The target was a DksA C4-type domain-containing protein from Thiohalobacter sp. COW1, possibly a single domain of the full protein. Its binding site combined strands bearing lysine, arginine and tyrosine, loops containing glycine, tyrosine and methionine, and a pair of helical glutamates.

The target sequence was: MEREMLSKDEQETWEKRKKEIRTRHPRLFPKPLGFACPPAWAEVLEDTFRQMEEAAERMDLPTDAWPQITDVKEKYGGLRIYYQGCSLSDEAVFDQIIEAAEERIERTCVQCGAPGRVGPGGMWSYCGEHMPETEDKRVL

The starting design was an 85-residue helical minibinder: PLSKKFIELFDIIREYADENREARRMYRIIDSFLEDNPDPTDEEFFNFLYDNFLRDPDDDDEELFNDIFSKLGYDDLDDFLSSFF

Folding the sequences together gives this model.
């Protein structure tokens, strides 16, 4: 068992930011979608979605061939982004962008989003300020 | 100390880690647990695996676990879990 340890105010702030991110990228998010991941990853997500849009534009994809994001979540301390709607050859481009985001998360503090490294327990990354001395299995 | 079954499970996960990003993350997390808990009982190790990985797998995780547990001689993840409940 474990669930996110956000206060009510932090939860409301995160919901607002998720909506802003989705509104900025309407072609990637044709349907409402929650992000089941730490708020500290928001900058990585924003950069990733911008890169996916820029790639779709460079490839001159018609609207019905754009990637449509179907899920954004955390799994075993890593970022997972799922999408549909584009050809197999185009998927190689978007998969590479998402893989880079997954690698960047390995260097992103789960508490504040600053540069960091994998901490005790092997699941989460932390900056120097937030690095725990021992494993923290309950941080989501 | 861990039984032969759980030692073999860890070895199989290590092999999958070379080709599967989920298995690689699992291996790192388990290895860290064993560094912090160098002589766990089978119950302690199972509870750790269950709490972190086996309780609520998504479809991709369940497919990976089914592959892993078939190499241990079980039909699938549910078969493995039933041996402890």
């Amino acid at each position: 068992m474990e669930r996110e340890m956000l206060s009510k105010d932090e939860q409301e702030t995160w919901e607002k930011r998720k909506k802003e991110i989705r509104t900025r990228h309407p072609r990637l998010f044709p349907k409402p979608l929650g992000f089941a991941c730490p708020p500290a990853w928001a900058e990585v997500l924003e950069d990733t979605f911008r890169q996916m849009e820029e790639a779709a534009e460079r490839m001159d994809l018609p609207t019905d061939a754009w990637p449509q994001i179907t899920d954004v979540k955390e799994k075993y301390g890593g970022l997972r982004i799922y999408y549909q709607g584009c050809s197999l050859s185009d998927e190689a481009v978007f998969d590479q962008i998402i893989e880079a985001a997954e690698e960047r998360i390995e260097r992103t503090c789960v508490q504040c989003g600053a540069p960091g490294r994998v901490g005790p327990g092997g699941m989460w990354s932390y900056c120097g300020e937030h690095m725990p001395e021992t494993e923290d299995k309950r941080v989501l | 100390p861990l039984s032969k079954k759980f030692i073999e499970l860890f070895d199989i996960i290590r092999e999958y880690a070379d080709e599967n990003r989920e298995a690689r993350r699992m291996y790192r997390i388990i290895d860290s647990f064993l560094e912090d808990n160098p002589d766990p009982t089978d119950e302690e190790f199972f509870n750790f695996l269950y709490d972190n990985f086996l309780r609520d797998p998504d479809d991709d995780d369940e497919e990976l676990f089914n592959d892993i547990f078939s190499k241990l001689g079980y039909d699938d993840l549910d078969d493995f879990l039933s041996s402890f409940f």

All structures and binding effects described here were predicted by computation, and nothing was measured.

In the starting model, helix 2 of the binder supplied most of the contacts. Its R21 paired with target E102, its R25 and R28 with target E106, and its E22 with target K75 and R80. Binder M26, F53 and D61 gathered around target Y76, while binder D58 formed salt bridges with target K73 and K75. Each mutant was made from the running best and compared with it, beginning with this design.

The first mutant carried R25Q, in helix 2. The arginine had hydrogen-bonded to the target backbone at Y76, G77 and M123 and formed a salt bridge with E106, while lying near the positive charge of target R80. Predicted binding was improved, and the mutant became the running best. The glutamine rested against target Y76 and hydrogen-bonded to R80, although binder I29 lost contact with target G122. In this setting, replacing a repulsion with a hydrogen bond may have outweighed the contacts given up.

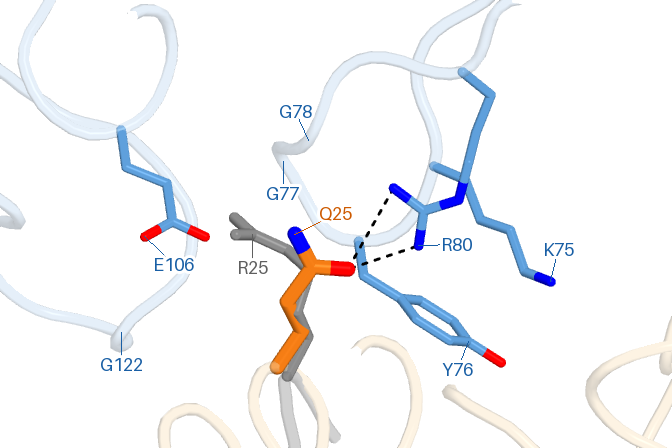
R25Q is shown near target Y76, R80 and E106, with the old side chain gray, the new one orange and target residues blue. Here and below, any dashes link polar atoms that lie close in one sampled model; the description keeps to bonds found in a majority of the models.

Q25R+R28H changed neighboring turns of helix 2. Q25 had touched target Y76 and R80, while R28 had paired with target E106 and lain against V118 and G122. Computed binding went down sharply, and the binder could no longer be placed reliably on the target. Since Q25R merely restored the starting residue, suspicion fell on R28H. Histidine is shorter than arginine and mostly uncharged, so it probably could not maintain the salt bridge.

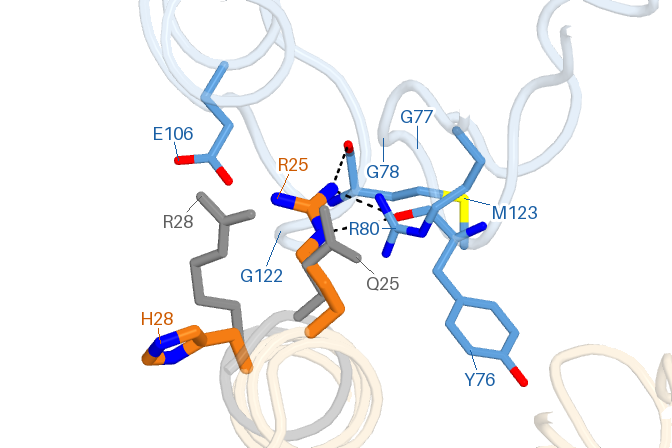
Q25R+R28H is shown with target Y76, R80, E106 and G122.

I29G removed a helix 2 side chain that had nestled against target Y76 and M123. This mutant was predicted to bind far worse. No dependable model of the complex emerged, but glycine offers almost no hydrophobic surface and tends to destabilize helices, and either effect could have contributed.

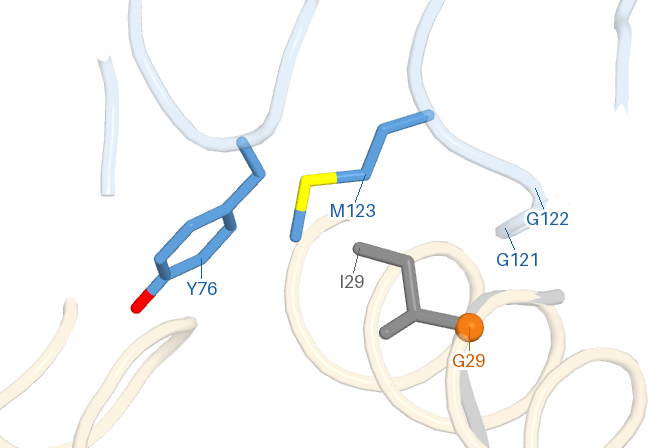
I29G is shown beside target Y76, G121, G122 and M123.

Q25E exchanged an amide for a carboxylate where the glutamine had touched target Y76 and hydrogen-bonded to R80. Predicted affinity decreased greatly, and the binding geometry became uncertain. Glutamate might have seemed a natural partner for R80, but position 25 was also within reach of target E106, and the binder already had E22 a turn away. Repulsion, or the cost of partly burying a charge, was a plausible cause.

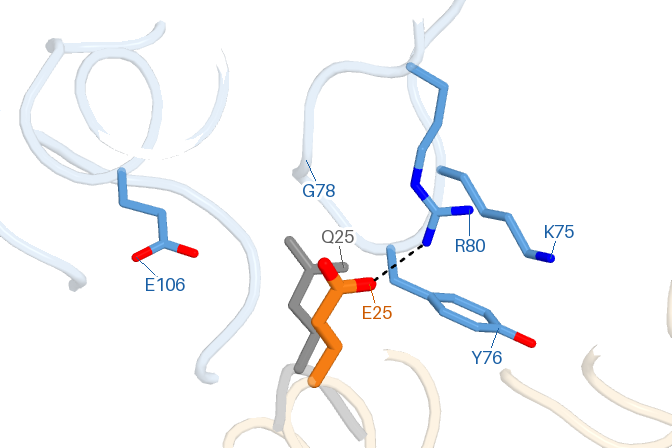
Q25E is shown among target K75, Y76, R80 and E106.

E22I+D60E altered separate parts of the binder. In helix 2, E22 had formed salt bridges with target K75 and R80; in helix 4, D60 had only grazed target K75 and Y82. Predicted binding was much stronger, and both mutations joined R25Q in the running best.

I22 now lay against target Y76, while E60 formed a salt bridge with target R80 and both contacted and hydrogen-bonded to Y82. Binder D58 also gained a salt bridge to R80, and backbone hydrogen bonds appeared from binder F53 to target Y76 and from binder D56 to target K75. Among the losses were the hydrogen bonds of binder Q25 and D61. Isoleucine probably gave the tyrosine ring a better nonpolar neighbor while the longer acid took over pairing with R80, but neither mutation could be credited alone.

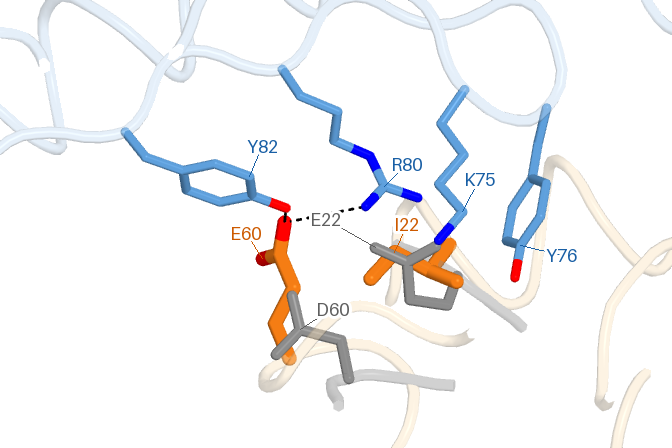
E22I+D60E is shown with target K75, Y76, R80 and Y82.

S32A took the hydroxyl off a helix 2 residue that had rested on target G121. Predicted binding was essentially unchanged, and the running best kept its serine. Alanine made the same contact, suggesting that a small side chain sufficed there.

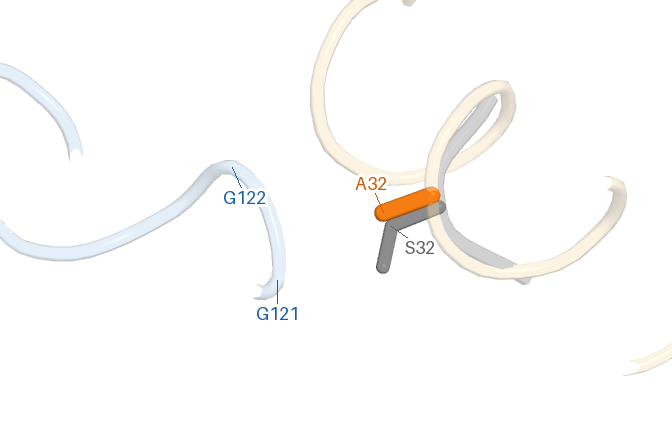
S32A is shown next to target G121 and G122.

I22F put an aromatic ring in place of the helix 2 isoleucine that had touched target Y76. Computed binding went down steeply. The phenylalanine contacted both Y76 and R80 of the target, but binder E60 lost its salt bridge to R80, and binder D58 lost its hold on target Y82. The larger side chain apparently disturbed the polar network next door.

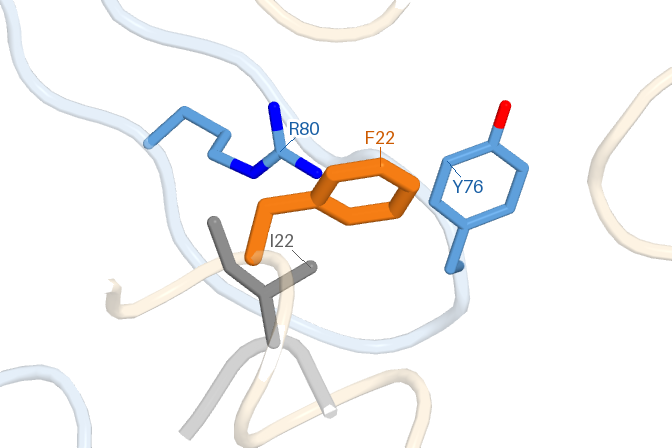
I22F is shown with target Y76 and R80.

Farther along helix 2, E35Y replaced a glutamate that had made no consistent contact with the target. Predicted affinity stayed about level, so the mutation was not kept. The tyrosine reached target R138, but this contact outside the main site seemed to add little.

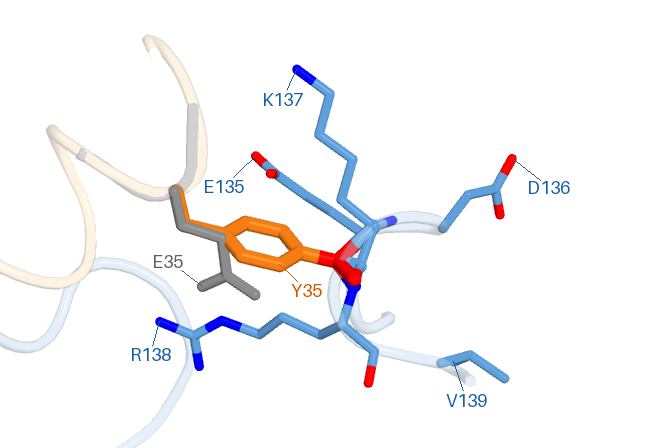
E35Y is shown near the target segment from E135 to V139, including R138.

F53N changed a helix 3 residue that had leaned against target Y76 and made a backbone hydrogen bond to it. Predicted binding was greatly reduced. Asparagine preserved the hydrogen bond but lost the packing. Binder D61 also stopped packing against Y76, and binder E60 lost its bonds to target R80 and Y82. The phenyl ring probably both covered the tyrosine and helped position the binder's acidic segment.

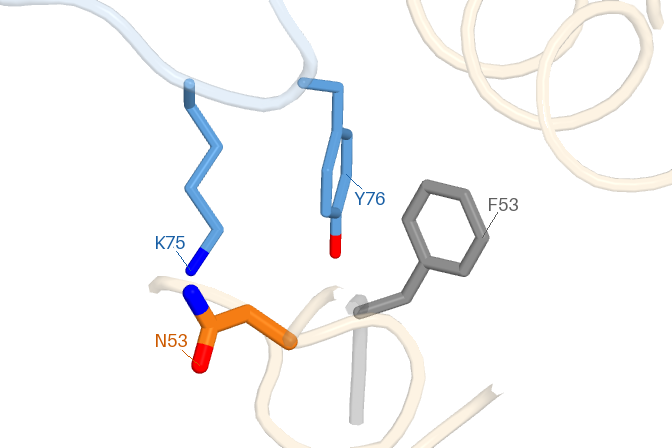
F53N is shown with target K75 and Y76, with the old binder overlaid on the new pose.

D56H lay in the loop between helices 3 and 4, where the aspartate had made a backbone hydrogen bond to target K75. The mutant was predicted to bind about equally well, and D56 was retained. Histidine made the same bond, as was reasonable for an interaction that did not use the side chain.

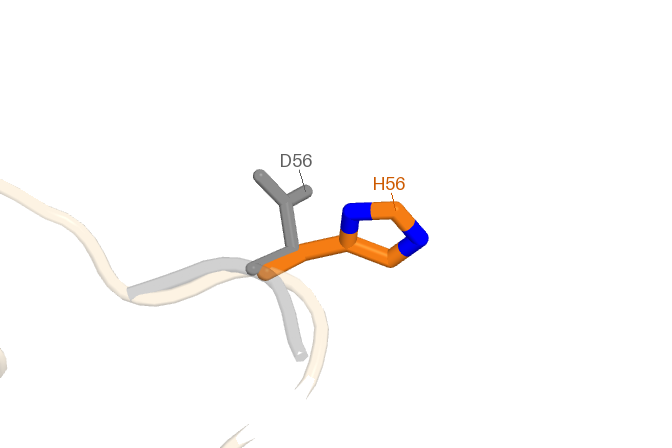
D56H is shown with no target residue near enough to be drawn.

Q25R was next made alone, in a running best that now contained I22 and E60 and whose Q25 simply rested against target Y76. Computed binding showed no clear change, and glutamine stayed. Arginine regained its salt bridge to target E106 and its hydrogen bonds to the backbone of Y76, G77 and M123. Other contacts shifted both ways: binder I29 traded target Y76 for G122, and binder D61 gained a hydrogen bond to Y76 but lost its salt bridge to target K75. Gains and losses seemed to cancel, so the earlier advantage of glutamine probably depended on its surroundings.

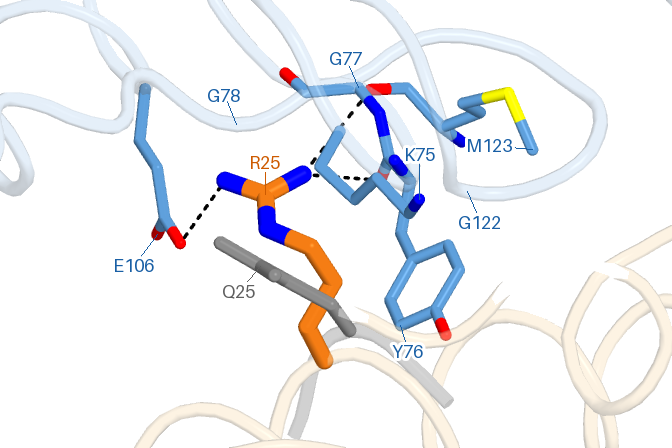
Q25R is shown with target Y76, G77, E106 and M123.

Q25T+N52D combined mutations in helices 2 and 3. Q25 had lain against target Y76, which N52 had only brushed. Predicted binding was much weaker. T25 still touched Y76 and D52 remained at its fringe, but binder I29 lost contact with that tyrosine and binder E60 lost its hydrogen bond to target Y82. Threonine's branching may have strained the helix, or the added charge may have unsettled an already acidic region; the effects could not be separated.

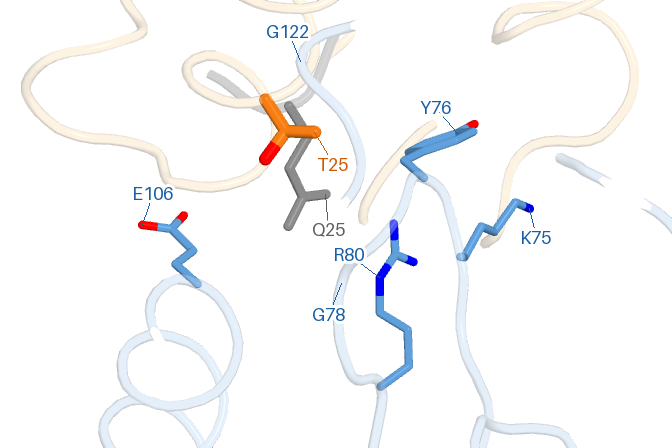
The Q25T mutation is shown near target Y76, R80 and E106.

I22V+E60D shortened each of two side chains by one carbon. I22 had contacted target Y76, and E60 had engaged target R80 and Y82. Predicted affinity decreased. Valine still reached Y76, whereas aspartate lost the salt bridge and hydrogen bond and only skimmed Y82. The contacts suggested that length mattered at position 60, although valine could have shared in the loss.

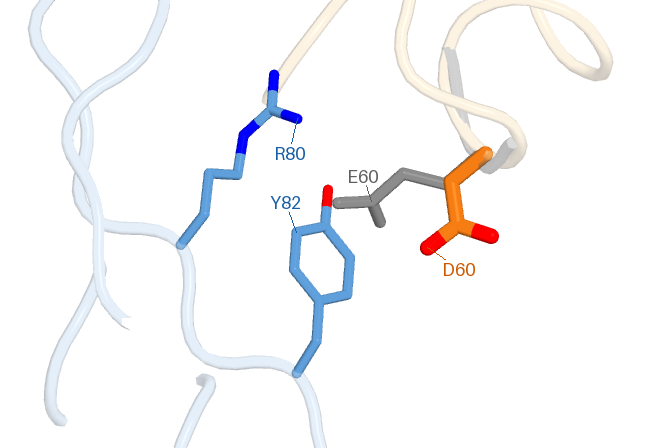
The E60D mutation is shown with target R80 and Y82.

I29Y introduced a large ring with a polar tip where the helix 2 isoleucine had touched target Y76 and M123. The result was a large decrease in predicted affinity. Tyrosine kept the contact with M123 but not with Y76. A flat, bulky ring probably fitted this space less well than a compact, branched side chain.

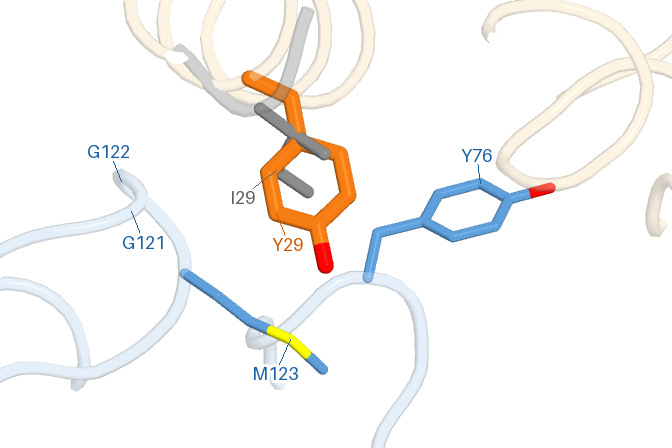
I29Y is shown beside target Y76, G122 and M123.

E35H returned to the helix 2 glutamate that had lacked a stable target partner. Predicted binding was about the same, and the running best stood. Histidine found no lasting contact either. Together with E35Y, this suggested that position 35 was tolerant because it lay at the margin of the interface.

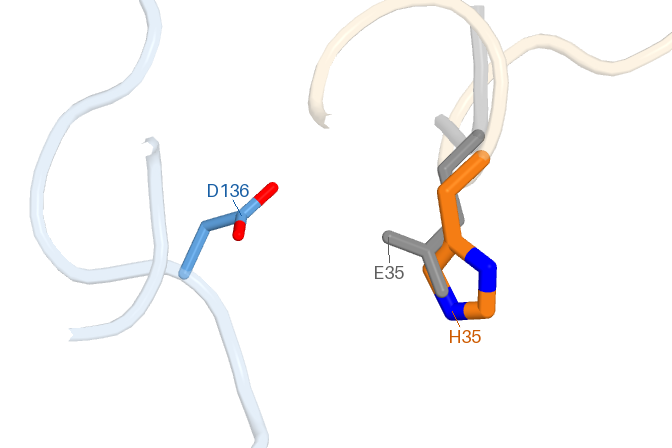
E35H is shown near target D136.

R28M+I29F changed adjacent residues of helix 2. R28 had paired with target E106 and touched V118 and G122, while I29 had contacted target Y76 and M123. Computed binding went far down, leaving no trustworthy bound arrangement to inspect. Methionine could not form the salt bridge, and phenylalanine may have fitted as poorly as tyrosine had. Either mutation, or both, could have been responsible.

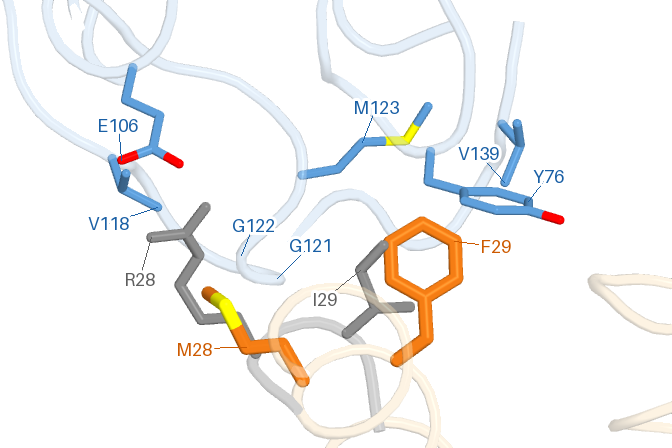
R28M+I29F is shown with target Y76, E106, V118 and M123.

I29A+D58L paired a smaller residue in helix 2 with a nonpolar one in the loop before helix 4. I29 had lain against target Y76 and M123; D58 had formed salt bridges with target K73, K75 and R80 and hydrogen-bonded to Y82. The mutant was predicted to bind much worse, and its position on the target was unresolved. Alanine probably left a gap, and leucine could not complement the cluster of positive charges, but their separate costs remained unknown.

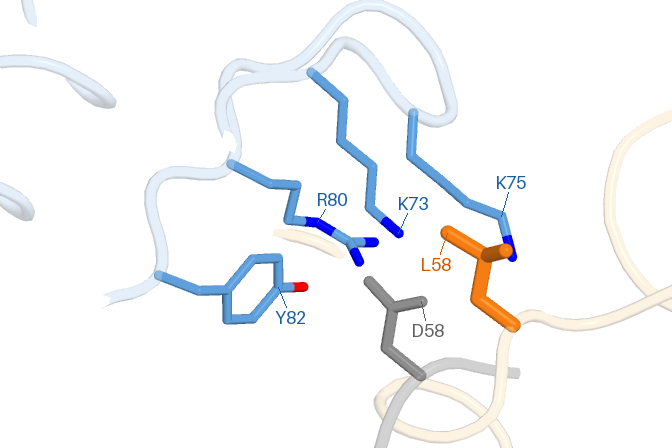
The D58L mutation is shown among target K73, K75, R80 and Y82.

The best design overall was E22I+Q25 in helix 2 together with E60 in helix 4, that is, E22I+R25Q+D60E relative to the start. It was predicted to bind far better than the starting design, and its interface was modelled with confidence.

Its sequence was: PLSKKFIELFDIIREYADENRIARQMYRIIDSFLEDNPDPTDEEFFNFLYDNFLRDPDDEDEELFNDIFSKLGYDDLDDFLSSFF

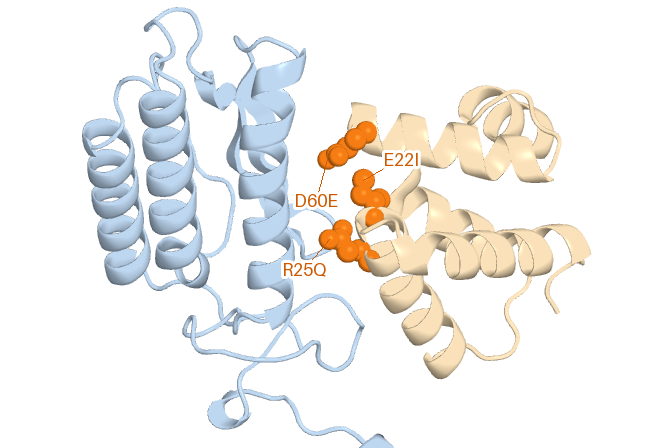
The whole final complex is shown with the target pale blue, the binder pale orange and the side chains that differ from the start as orange spheres.

Taken together, the predictions favored a binder that surrounded target Y76 with closely fitting, mostly nonpolar side chains. Binder I22, M26, I29 and F53 supplied these, with compact branched residues preferred at 22 and 29 and the aromatic ring at 53. Position 25 accepted glutamine or, alongside I22 and E60, arginine.

Around that center, the predictions favored complementary charge with sufficient reach. Binder D58, E60 and D61 faced the target's K73, K75 and R80, with glutamate at 60 long enough to engage both R80 and Y82. Binder R21, R24 and R28 faced target E102 and E106. Binder positions 32, 35 and 56 tolerated the substitutions tried. The models disfavored aromatic bulk at 22 or 29, glycine at 29, glutamate at 25 and loss of the ring at 53. On the less direct evidence of double mutants, they also argued against shortening E60 or removing the charge of R28 or D58.